A phenylalanine, set in a helix between two lysines and beside an aspartate, is the landmark of this site on a Bacteroidota protein annotated as a nuclear pore complex subunit. The binder is a nanobody, and numbering is sequential along each chain. None of these designs has been made or assayed, so every structure and outcome is a prediction.

Target sequence: MKELKIESTPRTPFLHFDPNTGRLEMKGRSTPDNALGFFKKLFEWLAEYKLYPNKETALHIQLEYFNTSSSKCLFDIFKTLIELNGEKSKVSVVWYYNGEDDDMKETGDDYKSMINLPFTMVNTAEE

Starting nanobody: QVQLQESGGGLVQAGGSLRLSCAASGNSFYLYFMGWYRQAPGKEREFVAAILLRGRTDYADSVKGRFTISRDNAKNTVYLQMNSLKPEDTAVYYCASGGGDYWGQGTQVTVSS

The predicted pose of the binder on its target:
Amino acid sequence: MKELKIESTPRTPFLHFDPNTGRLEMKGRSTPDNALGFFKKLFEWLAEYKLYPNKETALHIQLEYFNTSSSKCLFDIFKTLIELNGEKSKVSVVWYYNGEDDDMKETGDDYKSMINLPFTMVNTAEE
Amino acid sequence: QVQLQESGGGLVQAGGSLRLSCAASGNSFYLYFMGWYRQAPGKEREFVAAILLRGRTDYADSVKGRFTISRDNAKNTVYLQMNSLKPEDTAVYYCASGGGDYWGQGTQVTVSS
């Protein structure tokens, strides 16, 4: 299957999902008017990827901000990754935050506490 | 498993207020994202309001400024305070978790003119 690569806009994040490495990357801001419309390709890609996933899958998330409708989509992404995690693929999450941004740090801590996957917090200010 | 139970619906005159409650239990992952939807006769179910675990909220444009969603995490209960009610707010109101993975049975709100 092909990688998913979508360039960022002022209202939508960069996406790069590589099936050959299992590296799934989301970076930027997510404030689309139609979050479901923007994330549709991502969910279609994930549905196919789950059939024959890489042995290891890592989601790298570095969001500066996301609105509530994007939060629903992010929740569904995490749900999909929890379902994927098993014998076919070992799944993990890496959450990047700016140490000066308490909101993104707190949001990551919440997801870490709720999601039963390896979940690493990375402060980008520390390099 | 998640269980959701709504209460607080009823008949109210236009301009009045009601407070809906949703008692939730079960898998905490699905309780992270909670919300209210409504369905009027002959219409599709529509989004009303959502609230995240830490209290961040979102509202449909049609209810902004009139409805307030809140939650009490110690009780696992989500509330919808509905003020300045209009006849077009008449619908069955549903509590939802996980953005629609689990639904309550619904509670009827009827606003008379």
């Amino acid at each position: 299957m092909k990688e998913l690569k979508i360039e960022s806009t002022p209202r939508t994040p960069f996406l790069h999902f590589d099936p050959n490495t299992g590296r799934l990357e989301m970076k930027g801001r997510s404030t689309p008017d139609n979050a479901l419309g923007f994330f549709k390709k991502l969910f279609e890609w994930l549905a196919e990827y789950k059939l024959y996933p890489n042995k290891e899958t890592a989601l790298h998330i570095q969001l500066e901000y996301f609105n509530t409708s994007s939060s629903k989509c992010l929740f569904d992404i995490f749900k999909t990754l929890i379902e994927l995690n098993g014998e076919k693929s070992k799944v993990s999450v890496v959450w990047y935050y700016n140490g000066e941004d308490d909101d993104m740090k707190e949001t990551g801590d919440d997801y870490k506490s709720m999601i039963n996957l390896p979940f690493t917090m990375v402060n980008t200010a520390e390099e | 498993q998640v269980q959701l139970q709504e209460s607080g619906g009823g008949l109210v005159q236009a301009g009045g207020s009601l407070r809906l409650s949703c008692a939730a239990s079960g898998n905490s992952f699905y309780l992270y994202f909670m919300g209210w939807y409504r369905q009027a006769p002959g219409k599709e179910r529509e989004f009303v309001a959502a609230i995240l675990l830490r209290g961040r909220t979102d509202y449909a444009d049609s209810v902004k400024g009139r409805f307030t969603i809140s939650r009490d995490n110690a009780k696992n209960t989500v509330y919808l305070q509905m003020n300045s009610l209009k006849p077009e707010d008449t619908a069955v109101y549903y509590c939802a978790s996980g953005g629609g993975d689990y639904w309550g049975q619904g509670t009827q709100v009827t606003v008379s003119s």

The starting design has no reliably modelled position on the target. Each round makes substitutions in the reference, the best nanobody so far, and is compared with it.

## Round 1: position 101

Q: What does Asp101Tyr do in CDR3?

A: Predicted binding is essentially unchanged. Trading a charge for an aromatic ring leaves the nanobody without a dependable placement, and the starting design remains the reference.

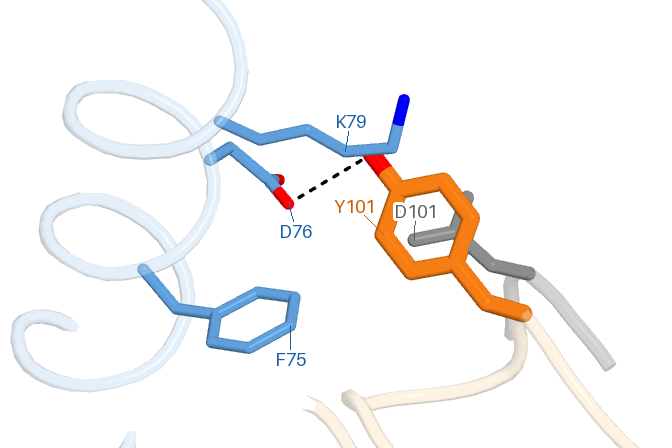
Asp101Tyr near target Phe75, Asp76 and Lys79, with the old side chain gray, the new one orange and target residues blue. Dashes in these pictures mark polar contacts in a single prediction; the discussion ignores those that don't recur across predictions.

## Round 2: position 29

Q: Phe29Tyr adds a hydroxyl in CDR1. What follows?

A: The variant is predicted to bind worse, so Phe29 stays. Neither version docks convincingly, leaving no contacts to explain the difference.

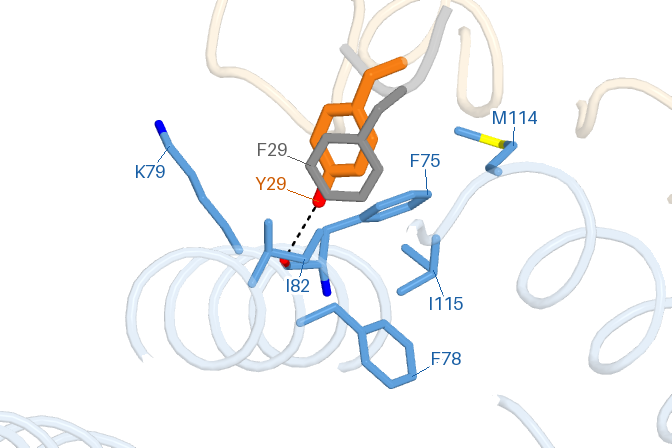
Phe29Tyr with target Phe75, Phe78, Ile82 and Ile115.

## Round 3: position 58

Q: How does Asp58Tyr fare in CDR2?

A: It is computed to be unfavorable and is dropped. With placement still uncertain, the reason is unclear.

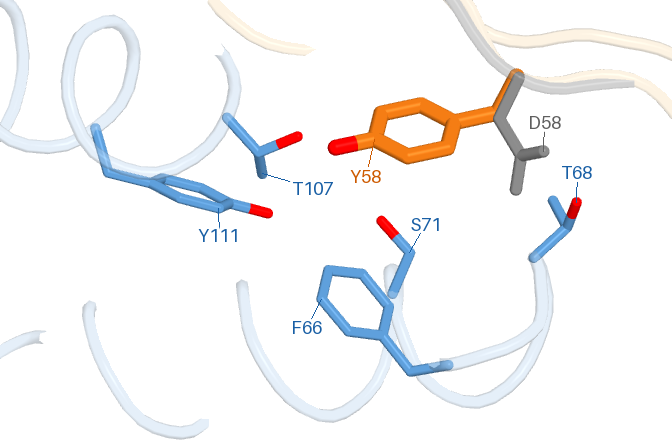
Asp58Tyr near target Phe66, Thr68 and Ser71, with the old binder laid onto the new pose.

## Round 4: position 99

Q: What happens when Gly99Leu gives this CDR3 position a side chain?

A: Predicted binding is greatly improved, and this becomes the reference. The nanobody now has a well-defined pose, with Leu99 against target Lys72 and Phe75. Leucine probably supplies a nonpolar surface for the ring and the lysine's hydrocarbon stem, and it may also restrain a flexible loop.

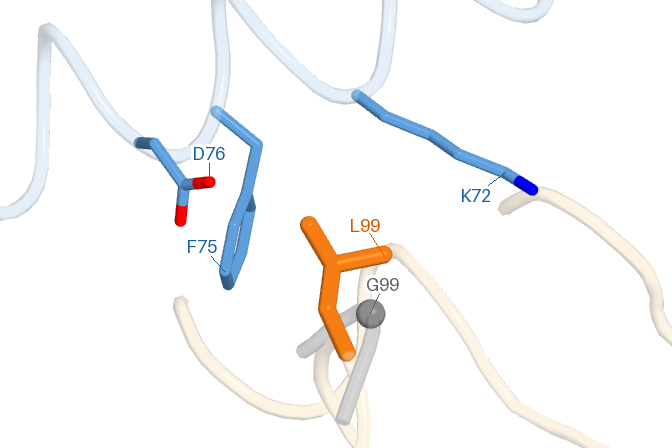
Gly99Leu with target Lys72, Phe75 and Asp76.

## Round 5: position 33

Q: What comes of enlarging a CDR1 ring through Phe33Trp?

A: The modelled interface deteriorates sharply. Phe33 rests against target Ser71, Lys72 and Phe75, whereas the tryptophan variant has no reliable pose. The larger ring may not fit among its present neighbors, and Phe33 is retained.

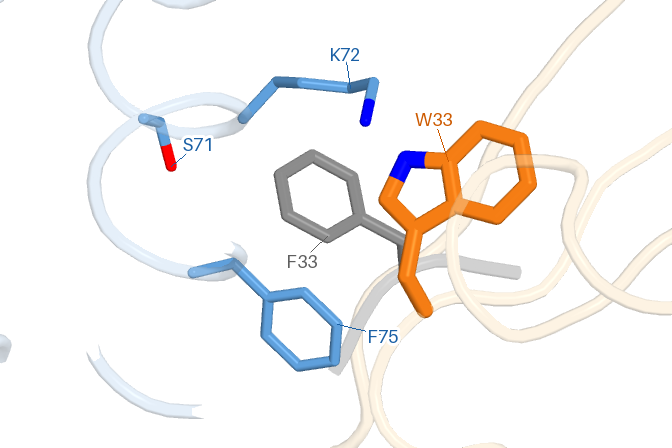
Phe33Trp with target Ser71, Lys72 and Phe75.

## Round 6: positions 29, 30 and 32

Q: How do Phe29Trp, Tyr30Val and Tyr32Trp act together in CDR1?

A: The variant is expected to be a much weaker binder and is discarded. In the reference, Phe29 lies against target Phe75, Phe78, Lys79, Ile82, Tyr111 and Ile115. Tyr30 meets target Phe75 and Lys79, while Tyr32 meets Phe75, Tyr111 and Met114. Reshaping this aromatic cluster costs the defined pose, though no single substitution can be blamed.

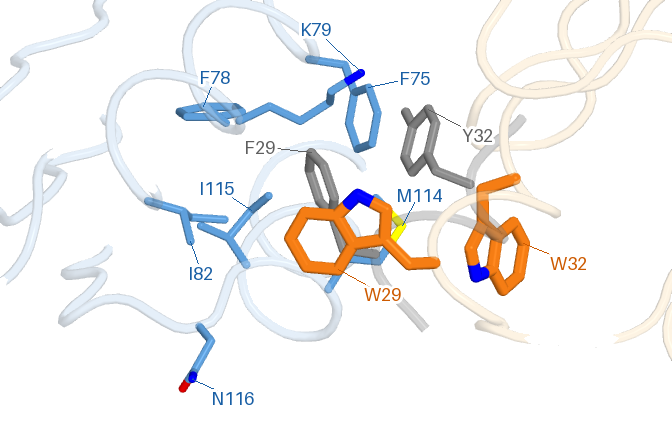
Phe29Trp and Tyr32Trp with target Phe75, Phe78, Ile82 and Met114.

## Round 7: position 54

Q: What is the effect of Arg54Tyr in CDR2?

A: Predicted binding is greatly reduced, so Arg54 stays. It forms a salt bridge with target Asp110, which tyrosine cannot replace, and the variant's placement becomes uncertain. Lost charge or an awkward ring could be responsible.

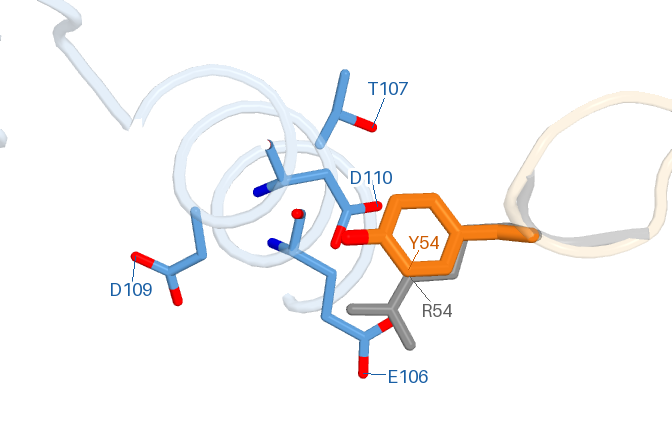
Arg54Tyr near target Thr107 and Asp110, with the variant laid onto the earlier design's pose.

## Round 8: position 32

Q: And Tyr32Trp on its own?

A: It is computed to be highly unfavorable and is rejected. Tyr32 sits against target Phe75, Tyr111 and Met114, and tryptophan leaves no convincing pose. The space seems to suit tyrosine's size and shape.

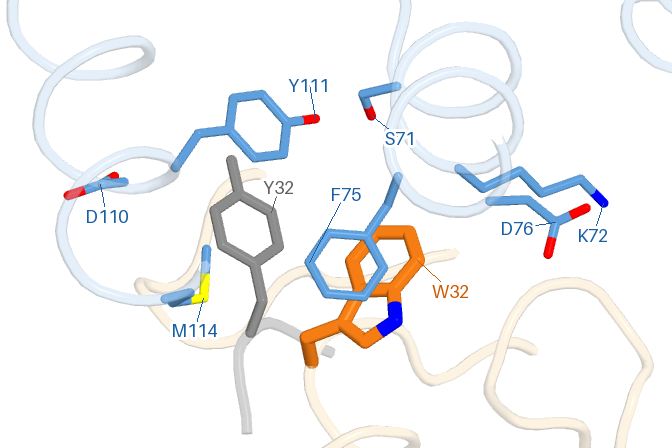
Tyr32Trp with target Phe75, Tyr111 and Met114.

## Round 9: position 29

Q: Where does Phe29Ser take the design?

A: It is predicted to bind far worse, and the reference stands. Phe29 covers the largely hydrophobic patch around target Phe75, Phe78, Ile82 and Ile115. Small, polar serine presumably cannot fill that space, and the pose is no longer dependable.

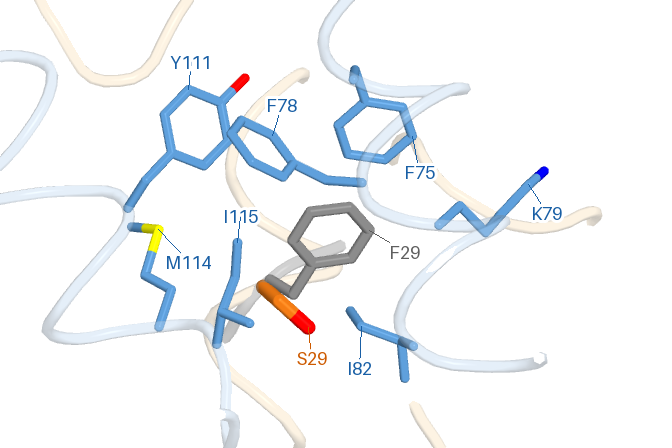
Phe29Ser near target Phe75, Phe78 and Ile82, with the variant laid onto the earlier design's pose.

## Round 10: positions 52, 54 and 99

Q: What results from Leu52Asp and Arg54Ser in CDR2, plus Leu99Asp in CDR3?

A: The modelled interface improves, and all three carry forward. Leu52 only grazes target Ser71, whereas Asp52 hydrogen-bonds to it. Ser54 gives up the salt bridge to target Asp110, merely brushing it and Thr107, so that bridge is dispensable here. Asp99 keeps the packing on target Lys72 and Phe75 and adds a salt bridge to Lys72, despite sitting close to the like-charged Asp76.

Elsewhere, binder Arg56 reaches target Phe66, while binder Asp58 packs on target Thr68 and binder Thr57 makes a backbone hydrogen bond to it. The credit cannot be divided among the substitutions.

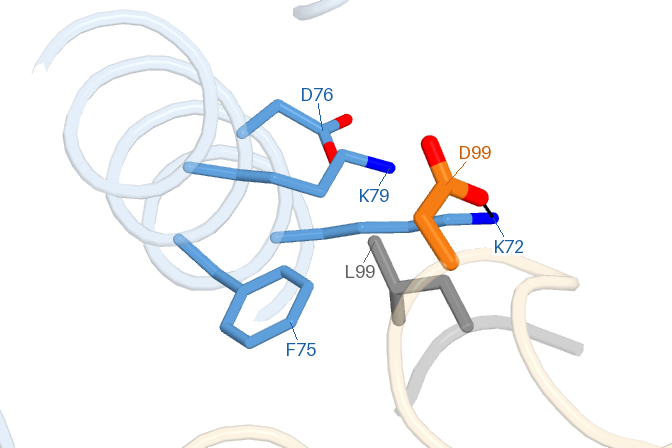
Leu99Asp with target Lys72, Phe75 and Asp76.

## Round 11: positions 29 and 58

Q: What about Phe29Leu in CDR1 with Asp58Thr in CDR2?

A: The pair is expected to give a far weaker binder, and neither is kept. Phe29's broad hydrophobic contact and Asp58's contact with target Thr68 give way to an uncertain pose. Leucine may underfill the patch, but threonine could also be at fault.

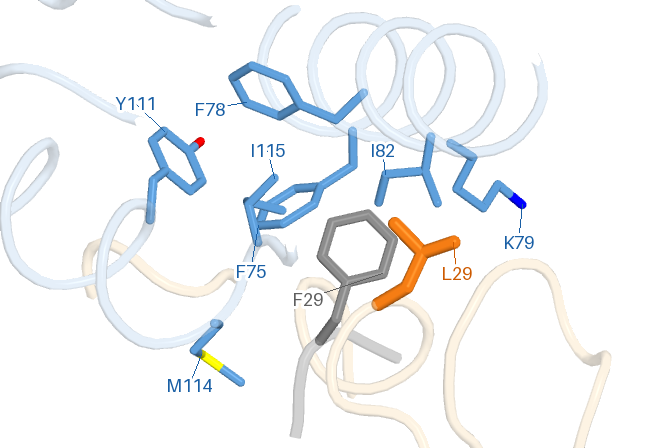
Phe29Leu with target Phe75, Phe78, Ile82 and Tyr111.

## Round 12: position 33

Q: How does Phe33Leu compare with the reference?

A: Predicted binding drops steeply, so Phe33 remains. It now touches target Thr68, Ser71 and Lys72, while leucine meets Lys72 and Phe75 instead. A flat ring apparently spans the Thr68 and Ser71 side better than a branched chain.

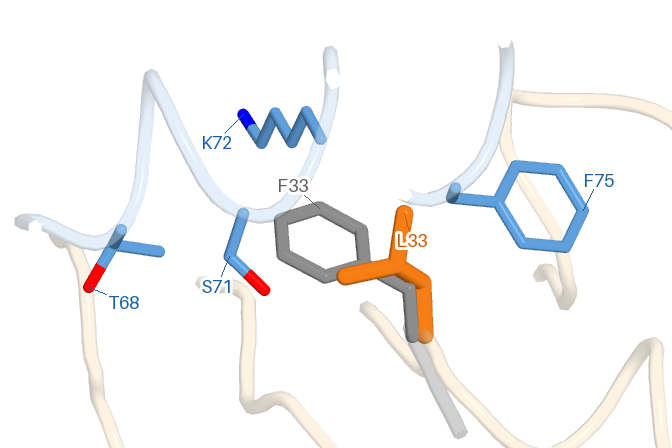
Phe33Leu with target Thr68, Ser71, Lys72 and Phe75.

## Round 13: position 33

Q: What does Phe33Trp do in the current reference?

A: The variant is expected to be a stronger binder and becomes the reference. Trp33 keeps phenylalanine's contacts with target Thr68, Ser71 and Lys72 and extends to Phe75. The gain comes even though binder Thr57 and Asp58 lose their contacts with target Thr68, and binder Asp99 loses its salt bridge.

The same substitution has the opposite outcome in round 5. The backgrounds differ only at binder positions 52, 54 and 99, so those changes probably let the larger ring settle.

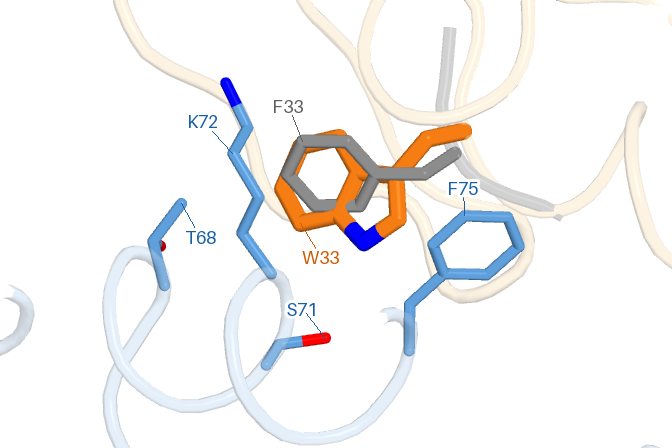
Phe33Trp with target Thr68, Ser71, Lys72 and Phe75.

## Round 14: positions 33, 99 and 101

Q: How do Trp33Phe, Asp99Leu and Asp101Glu fare together?

A: The combination is predicted to bind worse and is set aside. Phe33 lacks tryptophan's contact with target Thr68. Leu99 meets target Lys72 and Phe75, where Asp99 meets Phe75 and Asp76. Glu101 preserves Asp101's salt bridge to target Lys79 but not its packing there. Undoing round 13 plausibly contributes, though the effects are not separated.

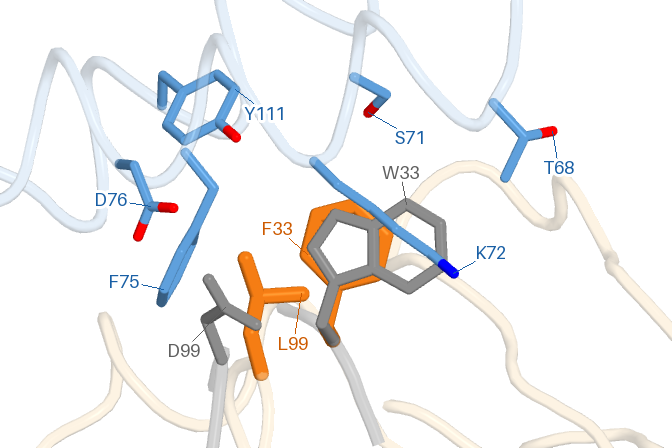
Trp33Phe and Asp99Leu with target Thr68, Lys72, Phe75 and Asp76.

## Round 15: positions 30 and 99

Q: What follows from Tyr30Val with Asp99Lys?

A: The modelled interface deteriorates badly, and the reference holds. Valine removes a ring that lies on target Phe75 and Lys79. Lysine could complement target Asp76, but it also brings positive charge toward Lys72. With no trustworthy pose, either substitution could be the cause.

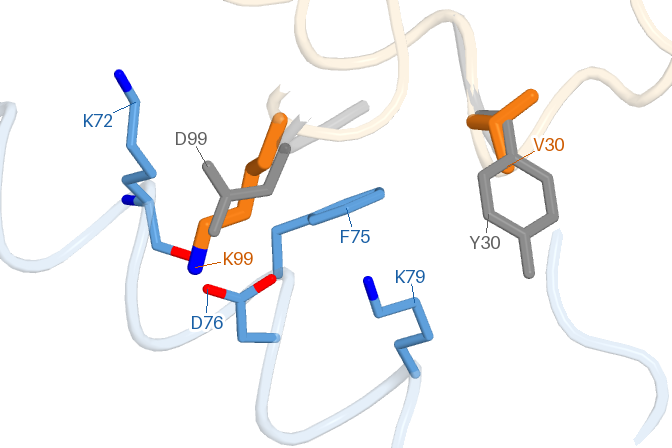
Asp99Lys and Tyr30Val near target Lys72, Phe75, Asp76 and Lys79, with the variant laid onto the earlier design's pose.

## Round 16: position 30

Q: What does Tyr30Gly do alone?

A: It is computed to be very unfavorable, so Tyr30 stays. Glycine offers no side chain to target Phe75 and Lys79, and the defined pose disappears. Lost packing and a looser CDR1 are both plausible reasons.

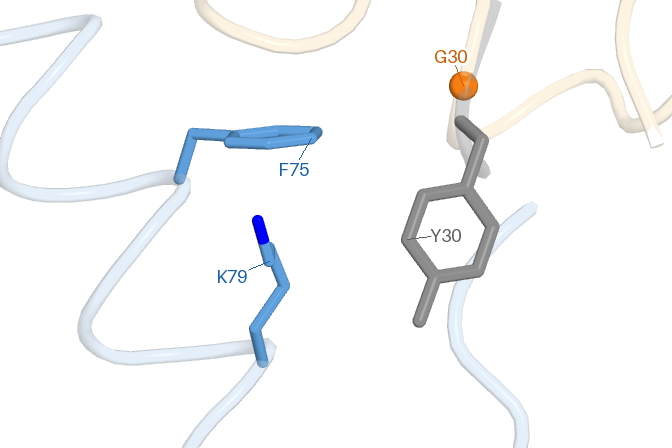
Tyr30Gly with target Phe75 and Lys79.

## Round 17: positions 53 and 99

Q: What happens when Leu53Phe in CDR2 accompanies Asp99Leu?

A: Predicted binding is improved, and both are kept. Phe53 offers a broader face to the residues leucine touches, target Asp110 and Met114. Leu99 packs on target Lys72 and Phe75 and removes the negative charge beside Asp76. Binder Ser28 also gains contact with target Met114. Better packing and less repulsion may both help, but neither substitution is isolated here.

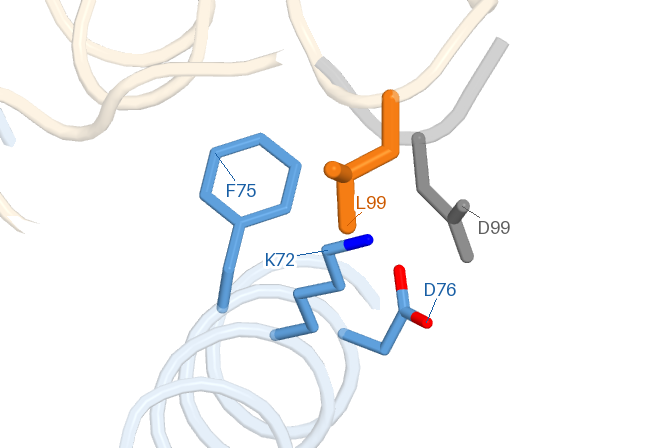
Asp99Leu with target Lys72, Phe75 and Asp76.

## What the target wants

The round 17 design is the best overall and is predicted to bind far better than the start, with a confidently modelled interface. It carries Phe33Trp, Leu52Asp, Leu53Phe, Arg54Ser and Gly99Leu.

Final nanobody: QVQLQESGGGLVQAGGSLRLSCAASGNSFYLYWMGWYRQAPGKEREFVAAIDFSGRTDYADSVKGRFTISRDNAKNTVYLQMNSLKPEDTAVYYCASGLGDYWGQGTQVTVSS

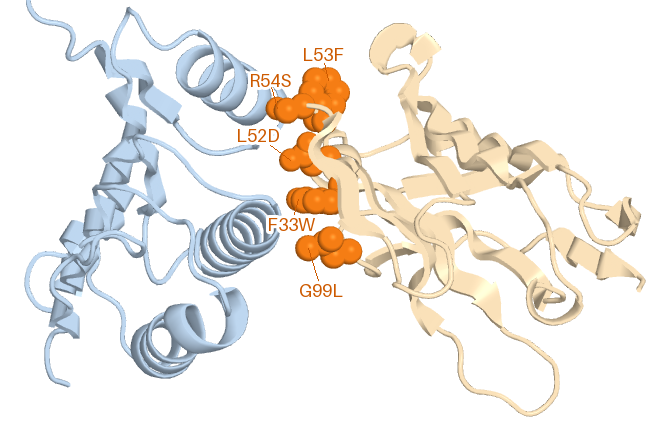
The final complex, with the target pale blue, the binder pale orange and side chains that differ from the start as orange spheres.

The predictions favor surrounding target Phe75 with aromatic and nonpolar side chains. Binder Phe29 covers the neighboring hydrophobic patch, Tyr32 reaches target Tyr111 and Met114, and Tyr30 lies on target Lys79. Binder Leu99 packs on target Lys72 and Phe75, Phe53 rests on target Asp110 and Met114, and Trp33 spans target Thr68 to Phe75, although tryptophan is favored only in the later background.

Around this core, the models favor short acidic side chains. Binder Asp52 hydrogen-bonds to target Ser71, while Asp58 and Asp101 form salt bridges with target Lys72 and Lys79, respectively. Binder Arg56 adds packing on target Phe66 and Thr68.

The predictions argue against stripping the rings from binder positions 29, 30 and 33, enlarging Tyr32 to tryptophan, placing tyrosine at 54, or leaving glycine at 99.